# Shaping a minibinder against MraZ

An arginine on a target loop formed the most distinctive landmark of this site, lying where a cluster of charged side chains met a hydrophobic patch. The target was the transcriptional regulator MraZ from Alphaproteobacteria, and the binder was a helical protein of 63 residues. All structures here were modeled, so every effect on binding is a prediction rather than a measurement.

Target sequence: MELFVGKHLNKVDKKGRVTVPKSFRSALNKQTFNGVYVFPQFKYTALEACSERFIRMISQSLNELPMFSDDQDDLSIILENTFPLAFDSEGRIILSAELLDAAEIESDVVFVGRGVRFQIWRPEIYHSVREPTIERFRTRGLTLSLSSLNSE

Starting binder: STAEEAKALVEEFEENDYSEEEYEEFIEEYRSRLINAKSADEFDTALSKWIIALIAQEDYRNQ

Here is the predicted structure of the unmutated complex.
């Protein structure tokens, strides 16, 4: 099983089209569906993107939970909000207005490999959420000091 | 990195002879962590582990 790794910056056109990194498309080449499954992240402002097998594993696991359990209800939201996005001949997907709005994506995205799936982020949000805490404190501390000198 | 952690867990499942019941225990544990995750890092880790365990169980069943 090939894994999704690395970070890739790309642009989204006015119709919501964006090229998925070649290495990520290569990791999906054994599945029948020529595309990715995408759902909005519920804990932060991003999209999750995954293989057909990934979605099948979730679906099968939910069927094994007790009917009407809270766990089944909570996890079924993933399937309800999952959209199959086909690759065109150039390896692009179309992010719908709903998906763009959910992730607050405008003109740029960063693709982030997370092993068995990847994520699609607005770059500014990605850096604010995923920046190391120490680096954030150092950067913000220096910026605040300079701002104080200039403002006061 | 998250990808390195995913690779390590995949290798652990491939190198160990876990039983069907042990796979079920892993799956339940990781699902619980996913549902109860309070941070982005907790969610990402739990989601990866849950799916890896589900894949490992499927592979075990198809041996």
């Amino acid at each position: 099983m090939e894994l999704f790794v690395g970070k890739h910056l790309n642009k989204v056109d006015k119709k919501g089209r964006v090229t998925v990194p070649k290495s990520f498309r290569s990791a999906l080449n054994k599945q029948t569906f020529n595309g990715v499954y995408v759902f909005p992240q519920f804990k932060y402002t991003a999209l999750e993107a995954c293989s057909e097998r990934f979605i099948r594993m979730i679906s099968q696991s939910l069927n094994e939970l007790p009917m009407f359990s809270d766990d089944q209800d909570d996890l079924s939201i993933i399937l309800e909000n999952t959209f199959p996005l086909a690759f065109d001949s150039e390896g692009r997907i179309i992010l719908s207005a709903e998906l763009l709005d959910a992730a607050e994506i405008e003109s740029d995205v960063v693709f982030v490999g997370r092993g068995v799936r990847f994520q699609i982020w607005r770059p500014e949000i990605y850096h604010s959420v995923r920046e190391p805490t120490i680096e954030r404190f150092r950067t913000r501390g220096l910026t605040l000091s300079l701002s104080s000198l200039n403002s006061e | 990195s998250t990808a390195e952690e995913a690779k390590a867990l995949v290798e652990e499942f491939e190198e160990n002879d876990y039983s069907e019941e042990e796979y079920e225990e892993f799956i339940e544990e990781y699902r619980s962590r996913l549902i109860n995750a309070k941070s982005a890092d907790e969610f990402d880790t739990a989601l990866s582990k849950w799916i890896i365990a589900l894949i490992a169980q499927e592979d075990y069943r198809n041996q």

In the starting model, binder helix 3 ran from that arginine, target R117, across the target's F54, I58 and V116 to its R53 and R56. Each step made one change to the parent sequence, the best design up to that point, and was judged against it.

## The far end and middle of helix 3

Step 1, E58L, sharply reduced predicted binding. Binder E58, near the end of helix 3, had formed salt bridges with target R53 and R56 while resting against target M57. Leucine had no charge to offer the arginines, and the variant could not be placed reliably on the target.

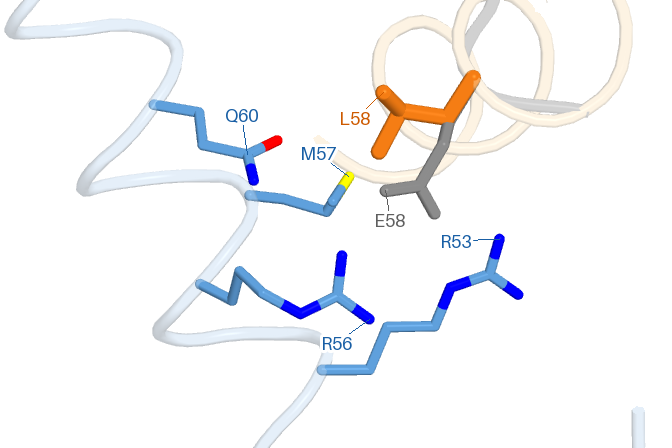
E58L laid onto the parent's pose near target R53, R56 and M57, with the old side chain gray, the new one orange and target residues blue. In every panel, a dashed line is a polar contact in that particular model; the text counts only contacts that most of the models share.

With E58Q in step 2, predicted binding was again greatly reduced. Glutamine kept the contact with target M57 and hydrogen-bonded to R53, but the salt bridges were gone. Since glutamine is nearly the shape of glutamate, the missing charge was the likely cause.

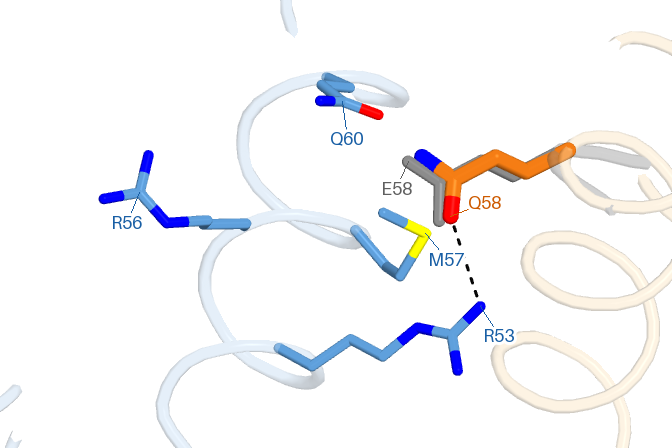
E58Q beside target R53, R56 and M57.

Step 3 tried I51L, and predicted binding was reduced. In the middle of helix 3, leucine met the same target residues as isoleucine: F54, I58 and V116. Elsewhere, binder L47 lost target F54 and gained E48, binder I55 gained F54, and binder A37 lost its backbone hydrogen bond to target K43. Moving the side-chain branch outward may have shifted how the helix sat.

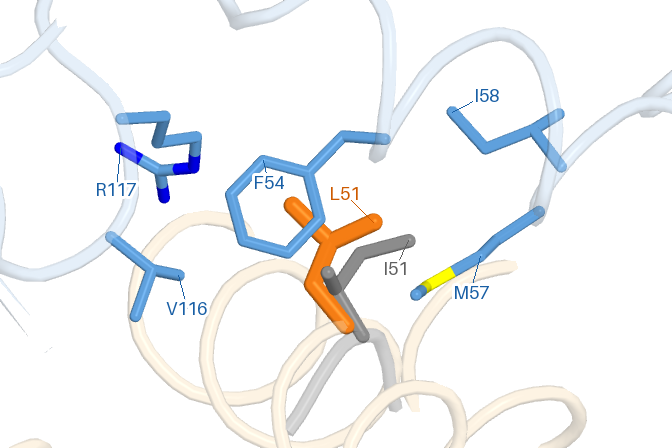
I51L among target F54, I58 and V116.

I51R, in step 4, left predicted binding severely reduced. No dependable pose emerged, probably because a long, charged side chain suited neither the space nor the hydrophobic surface that isoleucine had covered.

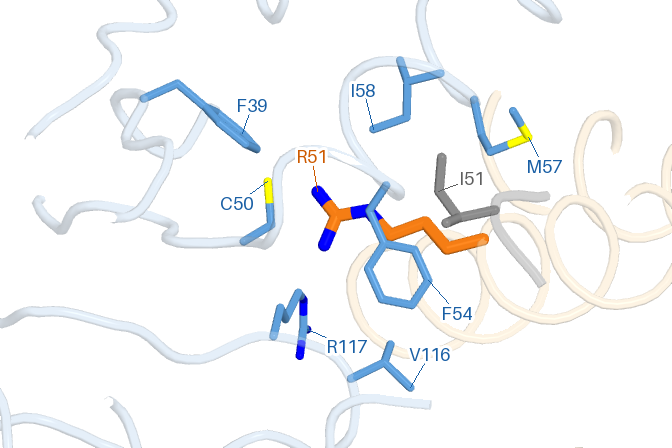
I51R near target F54, I58, V116 and R117.

In step 5, D44Q reduced predicted binding by a wide margin. Early in helix 3, binder D44 had made salt bridges with target R114, R117 and R130 and hydrogen bonds with Y44 and Q119, despite lying near the like-charged E48. The variant's placement was uncertain. Glutamine, both neutral and longer, presumably could not sustain this network.

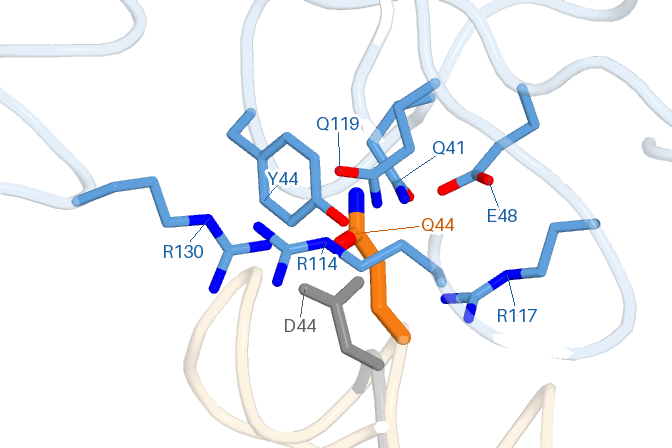
D44Q laid onto the parent's pose near target Y44, R114, R117, Q119 and R130.

## Helix 1, the loop and the start of helix 3

Predicted binding was reduced by K7E in step 6. In helix 1, binder K7 had only grazed target L3, and glutamate grazed L3 and V5. These faint contacts did not explain the loss.

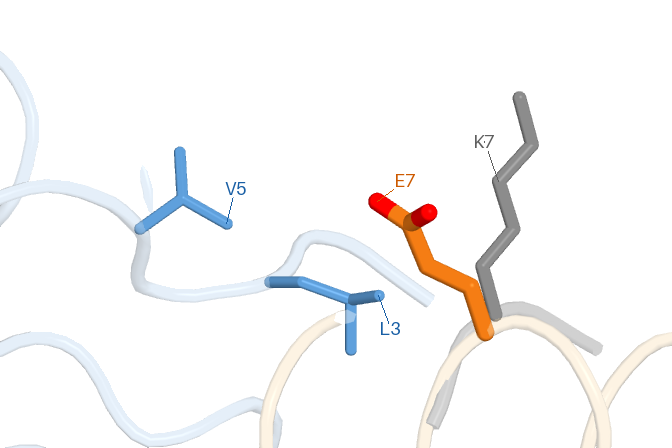
K7E near target L3 and V5.

Step 7, A37Q, also reduced predicted binding. Binder A37, in the loop before helix 3, had made a backbone hydrogen bond with target K43, which glutamine merely brushed. Binder R31 and I35 lost contact with target L75, and binder D44 lost its bond to target Y44, although binder W50 gained target S61. The larger residue may have displaced the loop and its neighbors.

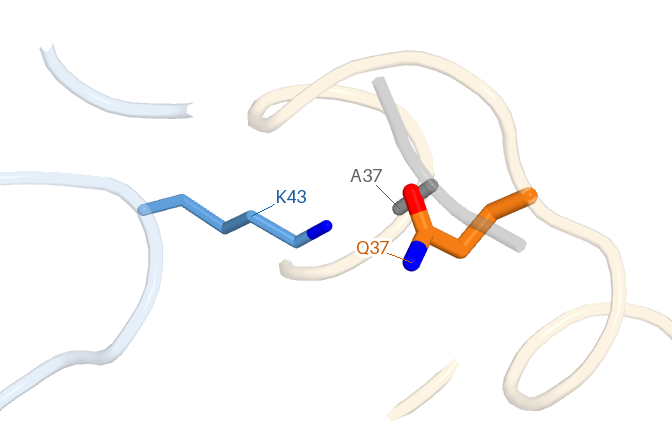
A37Q next to target K43.

Step 8 introduced F43W, and predicted binding was improved. Near the start of helix 3, phenylalanine had lain against target Q41 and K43. Tryptophan kept those contacts, reached Y44 and hydrogen-bonded to E48, while binder A40 gained a backbone hydrogen bond to target Y44. A broader ring with an NH donor plausibly suited this partly polar surface. The variant became the parent sequence.

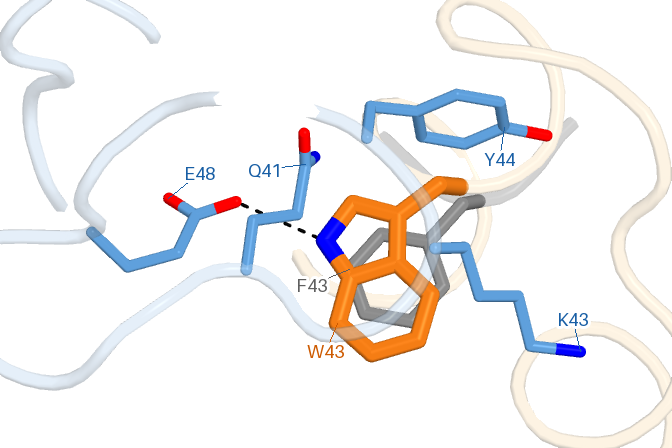
F43W among target Q41, K43, Y44 and E48.

## The hydrophobic face and its borders

I51V, in step 9, left predicted binding essentially unchanged, and the parent sequence kept isoleucine. Valine still met target F54 and I58 but no longer reached V116, while binder R31 gained target D71 and binder W50 gained target L62. Valine and isoleucine both branch at the beta carbon, unlike leucine and arginine, suggesting that this shape mattered more than reach.

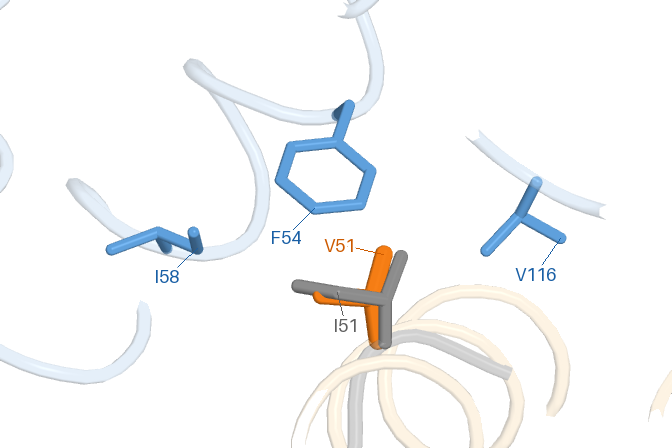
V51 replacing isoleucine (I51V) near target F54, I58 and V116.

Step 10 tested E58R, and predicted binding was strongly reduced. The model settled on no trustworthy pose. A positive side chain now replaced the acidic partner of target R53 and R56, and it probably repelled them.

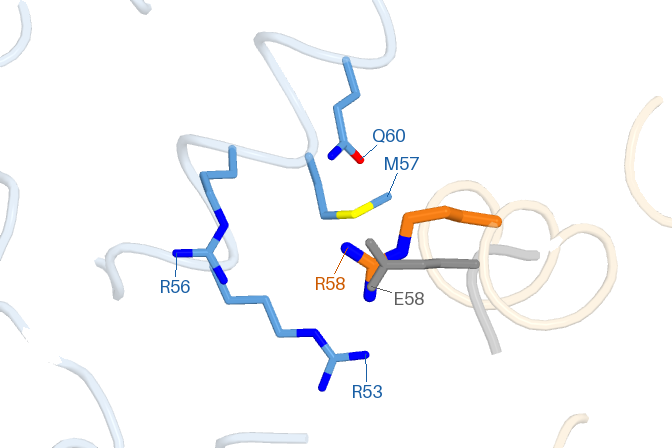
E58R near target R53, R56 and M57.

For L34D in step 11, predicted binding was drastically reduced. Binder L34, in helix 2, had made only light contact with target K43 and L75, yet the variant could not be positioned with confidence. Aspartate favors neither helices nor nonpolar surroundings, so it may have disturbed the binder's own fold.

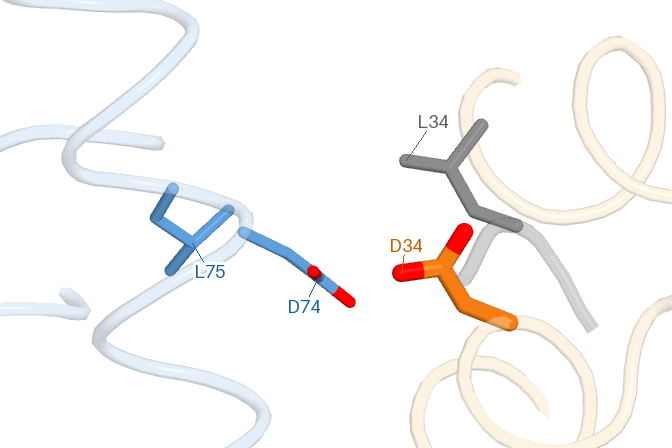
L34D near target D74 and L75.

Step 12, L47Y, greatly reduced predicted binding. Binder L47, on the contact face of helix 3, had nestled against target E48, F54 and R117. The tyrosine variant lacked a reliable pose, perhaps because its rigid ring was too large for the space.

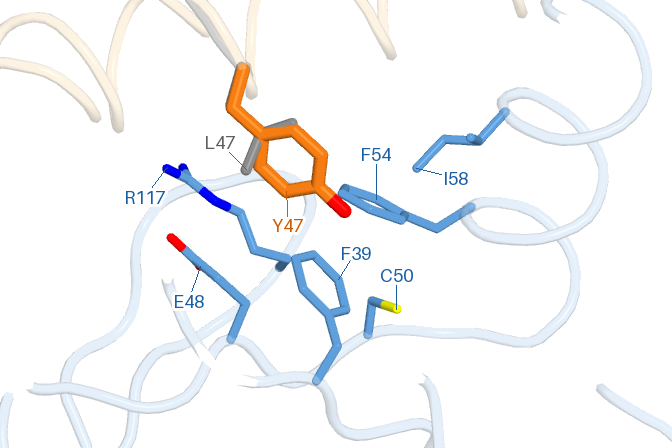
L47Y laid onto the parent's pose near target E48, F54 and R117.

With K38V in step 13, predicted binding was about the same, and the change was not kept. Neither residue at this binder loop position held a lasting contact with the target. The backbone bond from binder A40 to target Y44 disappeared without evident cost.

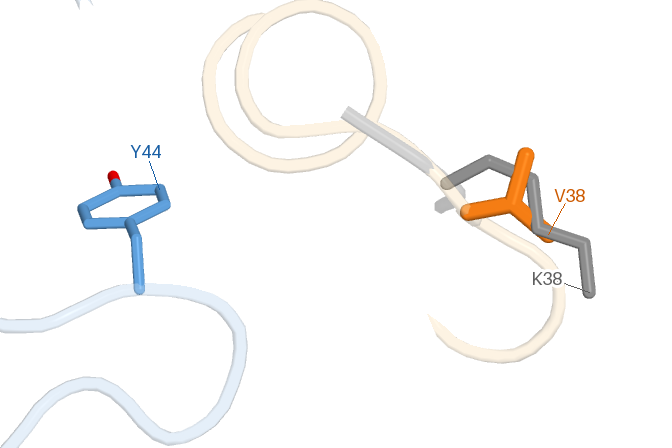
K38V with target Y44 nearby.

## Helix 2 and the end of helix 3

E58M, in step 14, markedly reduced predicted binding. Methionine preserved the contact with target M57 but could not form salt bridges with R53 and R56. Binder K7 also lost target L3, and binder A40 lost its bond to target Y44. Hydrophobic contact apparently could not stand in for the charge.

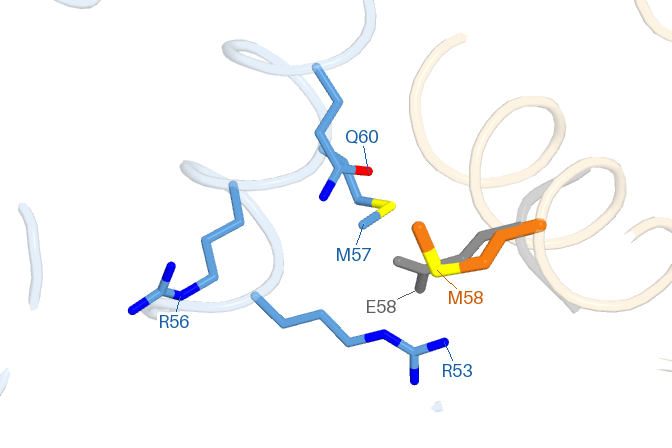
E58M beside target R53, R56 and M57.

Step 15 made E25A, and predicted binding was effectively unchanged. This position in binder helix 2 had no persistent target contact with either side chain, and only the bond from binder A40 to target Y44 was lost. The parent sequence retained glutamate.

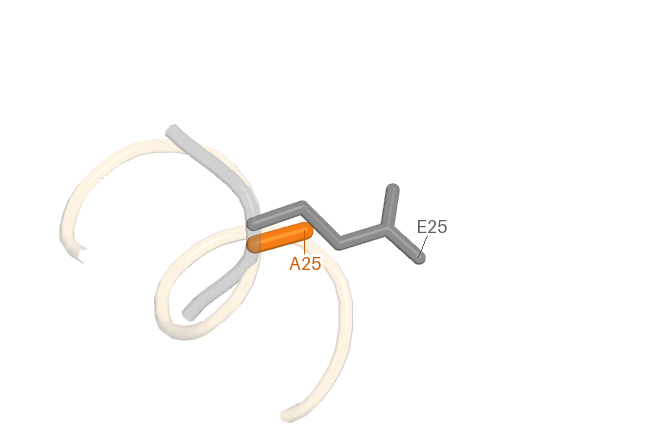
E25A, with no target residue close enough to be drawn.

After E58T in step 16, predicted binding was steeply reduced. The short, neutral threonine only skimmed target M57 and Q60 and made no salt bridges. Binder W50 gained target S61, and binder K7 lost target L3. As with the other replacements here, losing the negative charge seemed the best explanation.

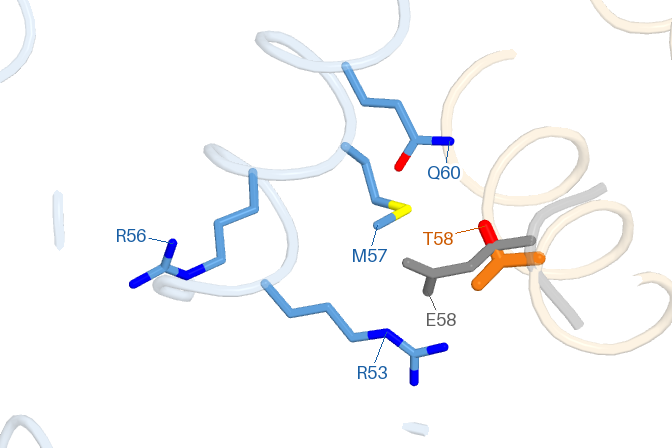
E58T near target R53, R56, M57 and Q60.

In step 17, I55M improved predicted binding. Binder I55, late in helix 3, had contacted target M1, R53 and M57. Methionine kept these, added F54 and made a backbone hydrogen bond with R53. Its longer, flexible chain probably fitted the patch better. The gain came even though the bonds from binder A40 to target Y44 and from binder W43 to target E48 were lost. This variant became the parent sequence.

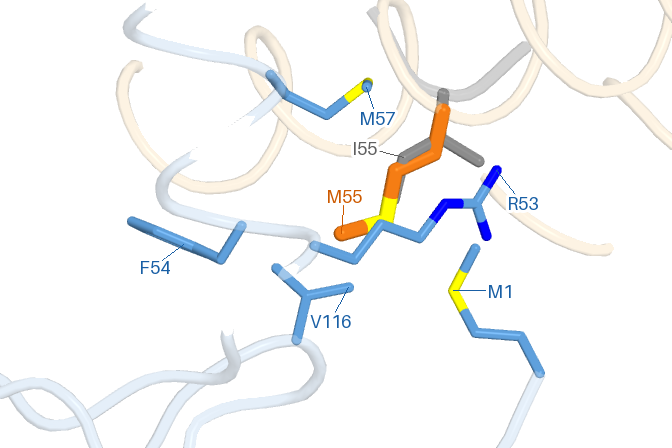
I55M among target M1, R53, F54 and M57.

Step 18, Q57R, left predicted binding roughly unchanged, so it was not carried forward. Binder Q57, in helix 3, had no stable target contact, whereas arginine formed a salt bridge with target E64. Binder W50 gained target S61, but binder M55 lost target F54. That loss may have offset the new bridge, or the bridge may have been worth little at the interface's edge.

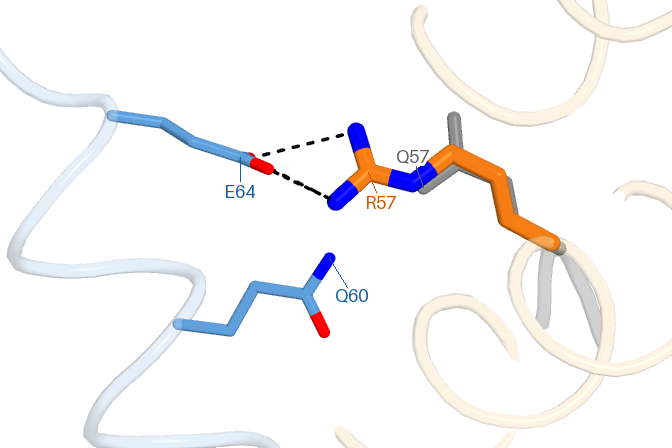
Q57R near target Q60 and E64.

## What the target wants

The best design carried F43W and I55M, and its predicted binding was greatly improved over the start. In its confidently modeled interface, binder W43 hydrogen-bonded to target Q41 rather than E48.

Final binder: STAEEAKALVEEFEENDYSEEEYEEFIEEYRSRLINAKSADEWDTALSKWIIALMAQEDYRNQ

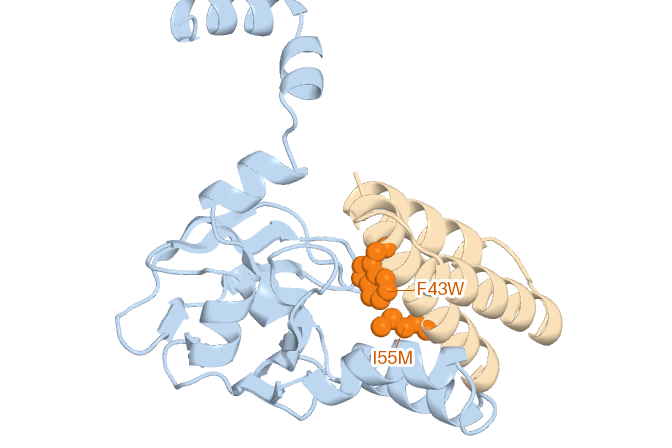
The final complex, with the target pale blue, the binder pale orange and the side chains from F43W and I55M as orange spheres.

The predictions favored a hydrophobic face on helix 3 with an acidic anchor toward each end. Binder D44 served the target's R117 and R130, and binder E58 served its R53 and R56. Between these anchors, the models favored leucine over tyrosine at binder position 47, beta-branched isoleucine or valine at 51, and flexible methionine at 55. Tryptophan at binder position 43 suited the surface around target Q41 and K43.

Outside helix 3, the predictions favored keeping binder K7, L34 and A37, while positions 25 and 38 tolerated the substitutions tried. They argued against neutralizing either acidic anchor, putting a positive charge at 58, introducing charge at 34 or 51, or adding bulk at 37 or 47.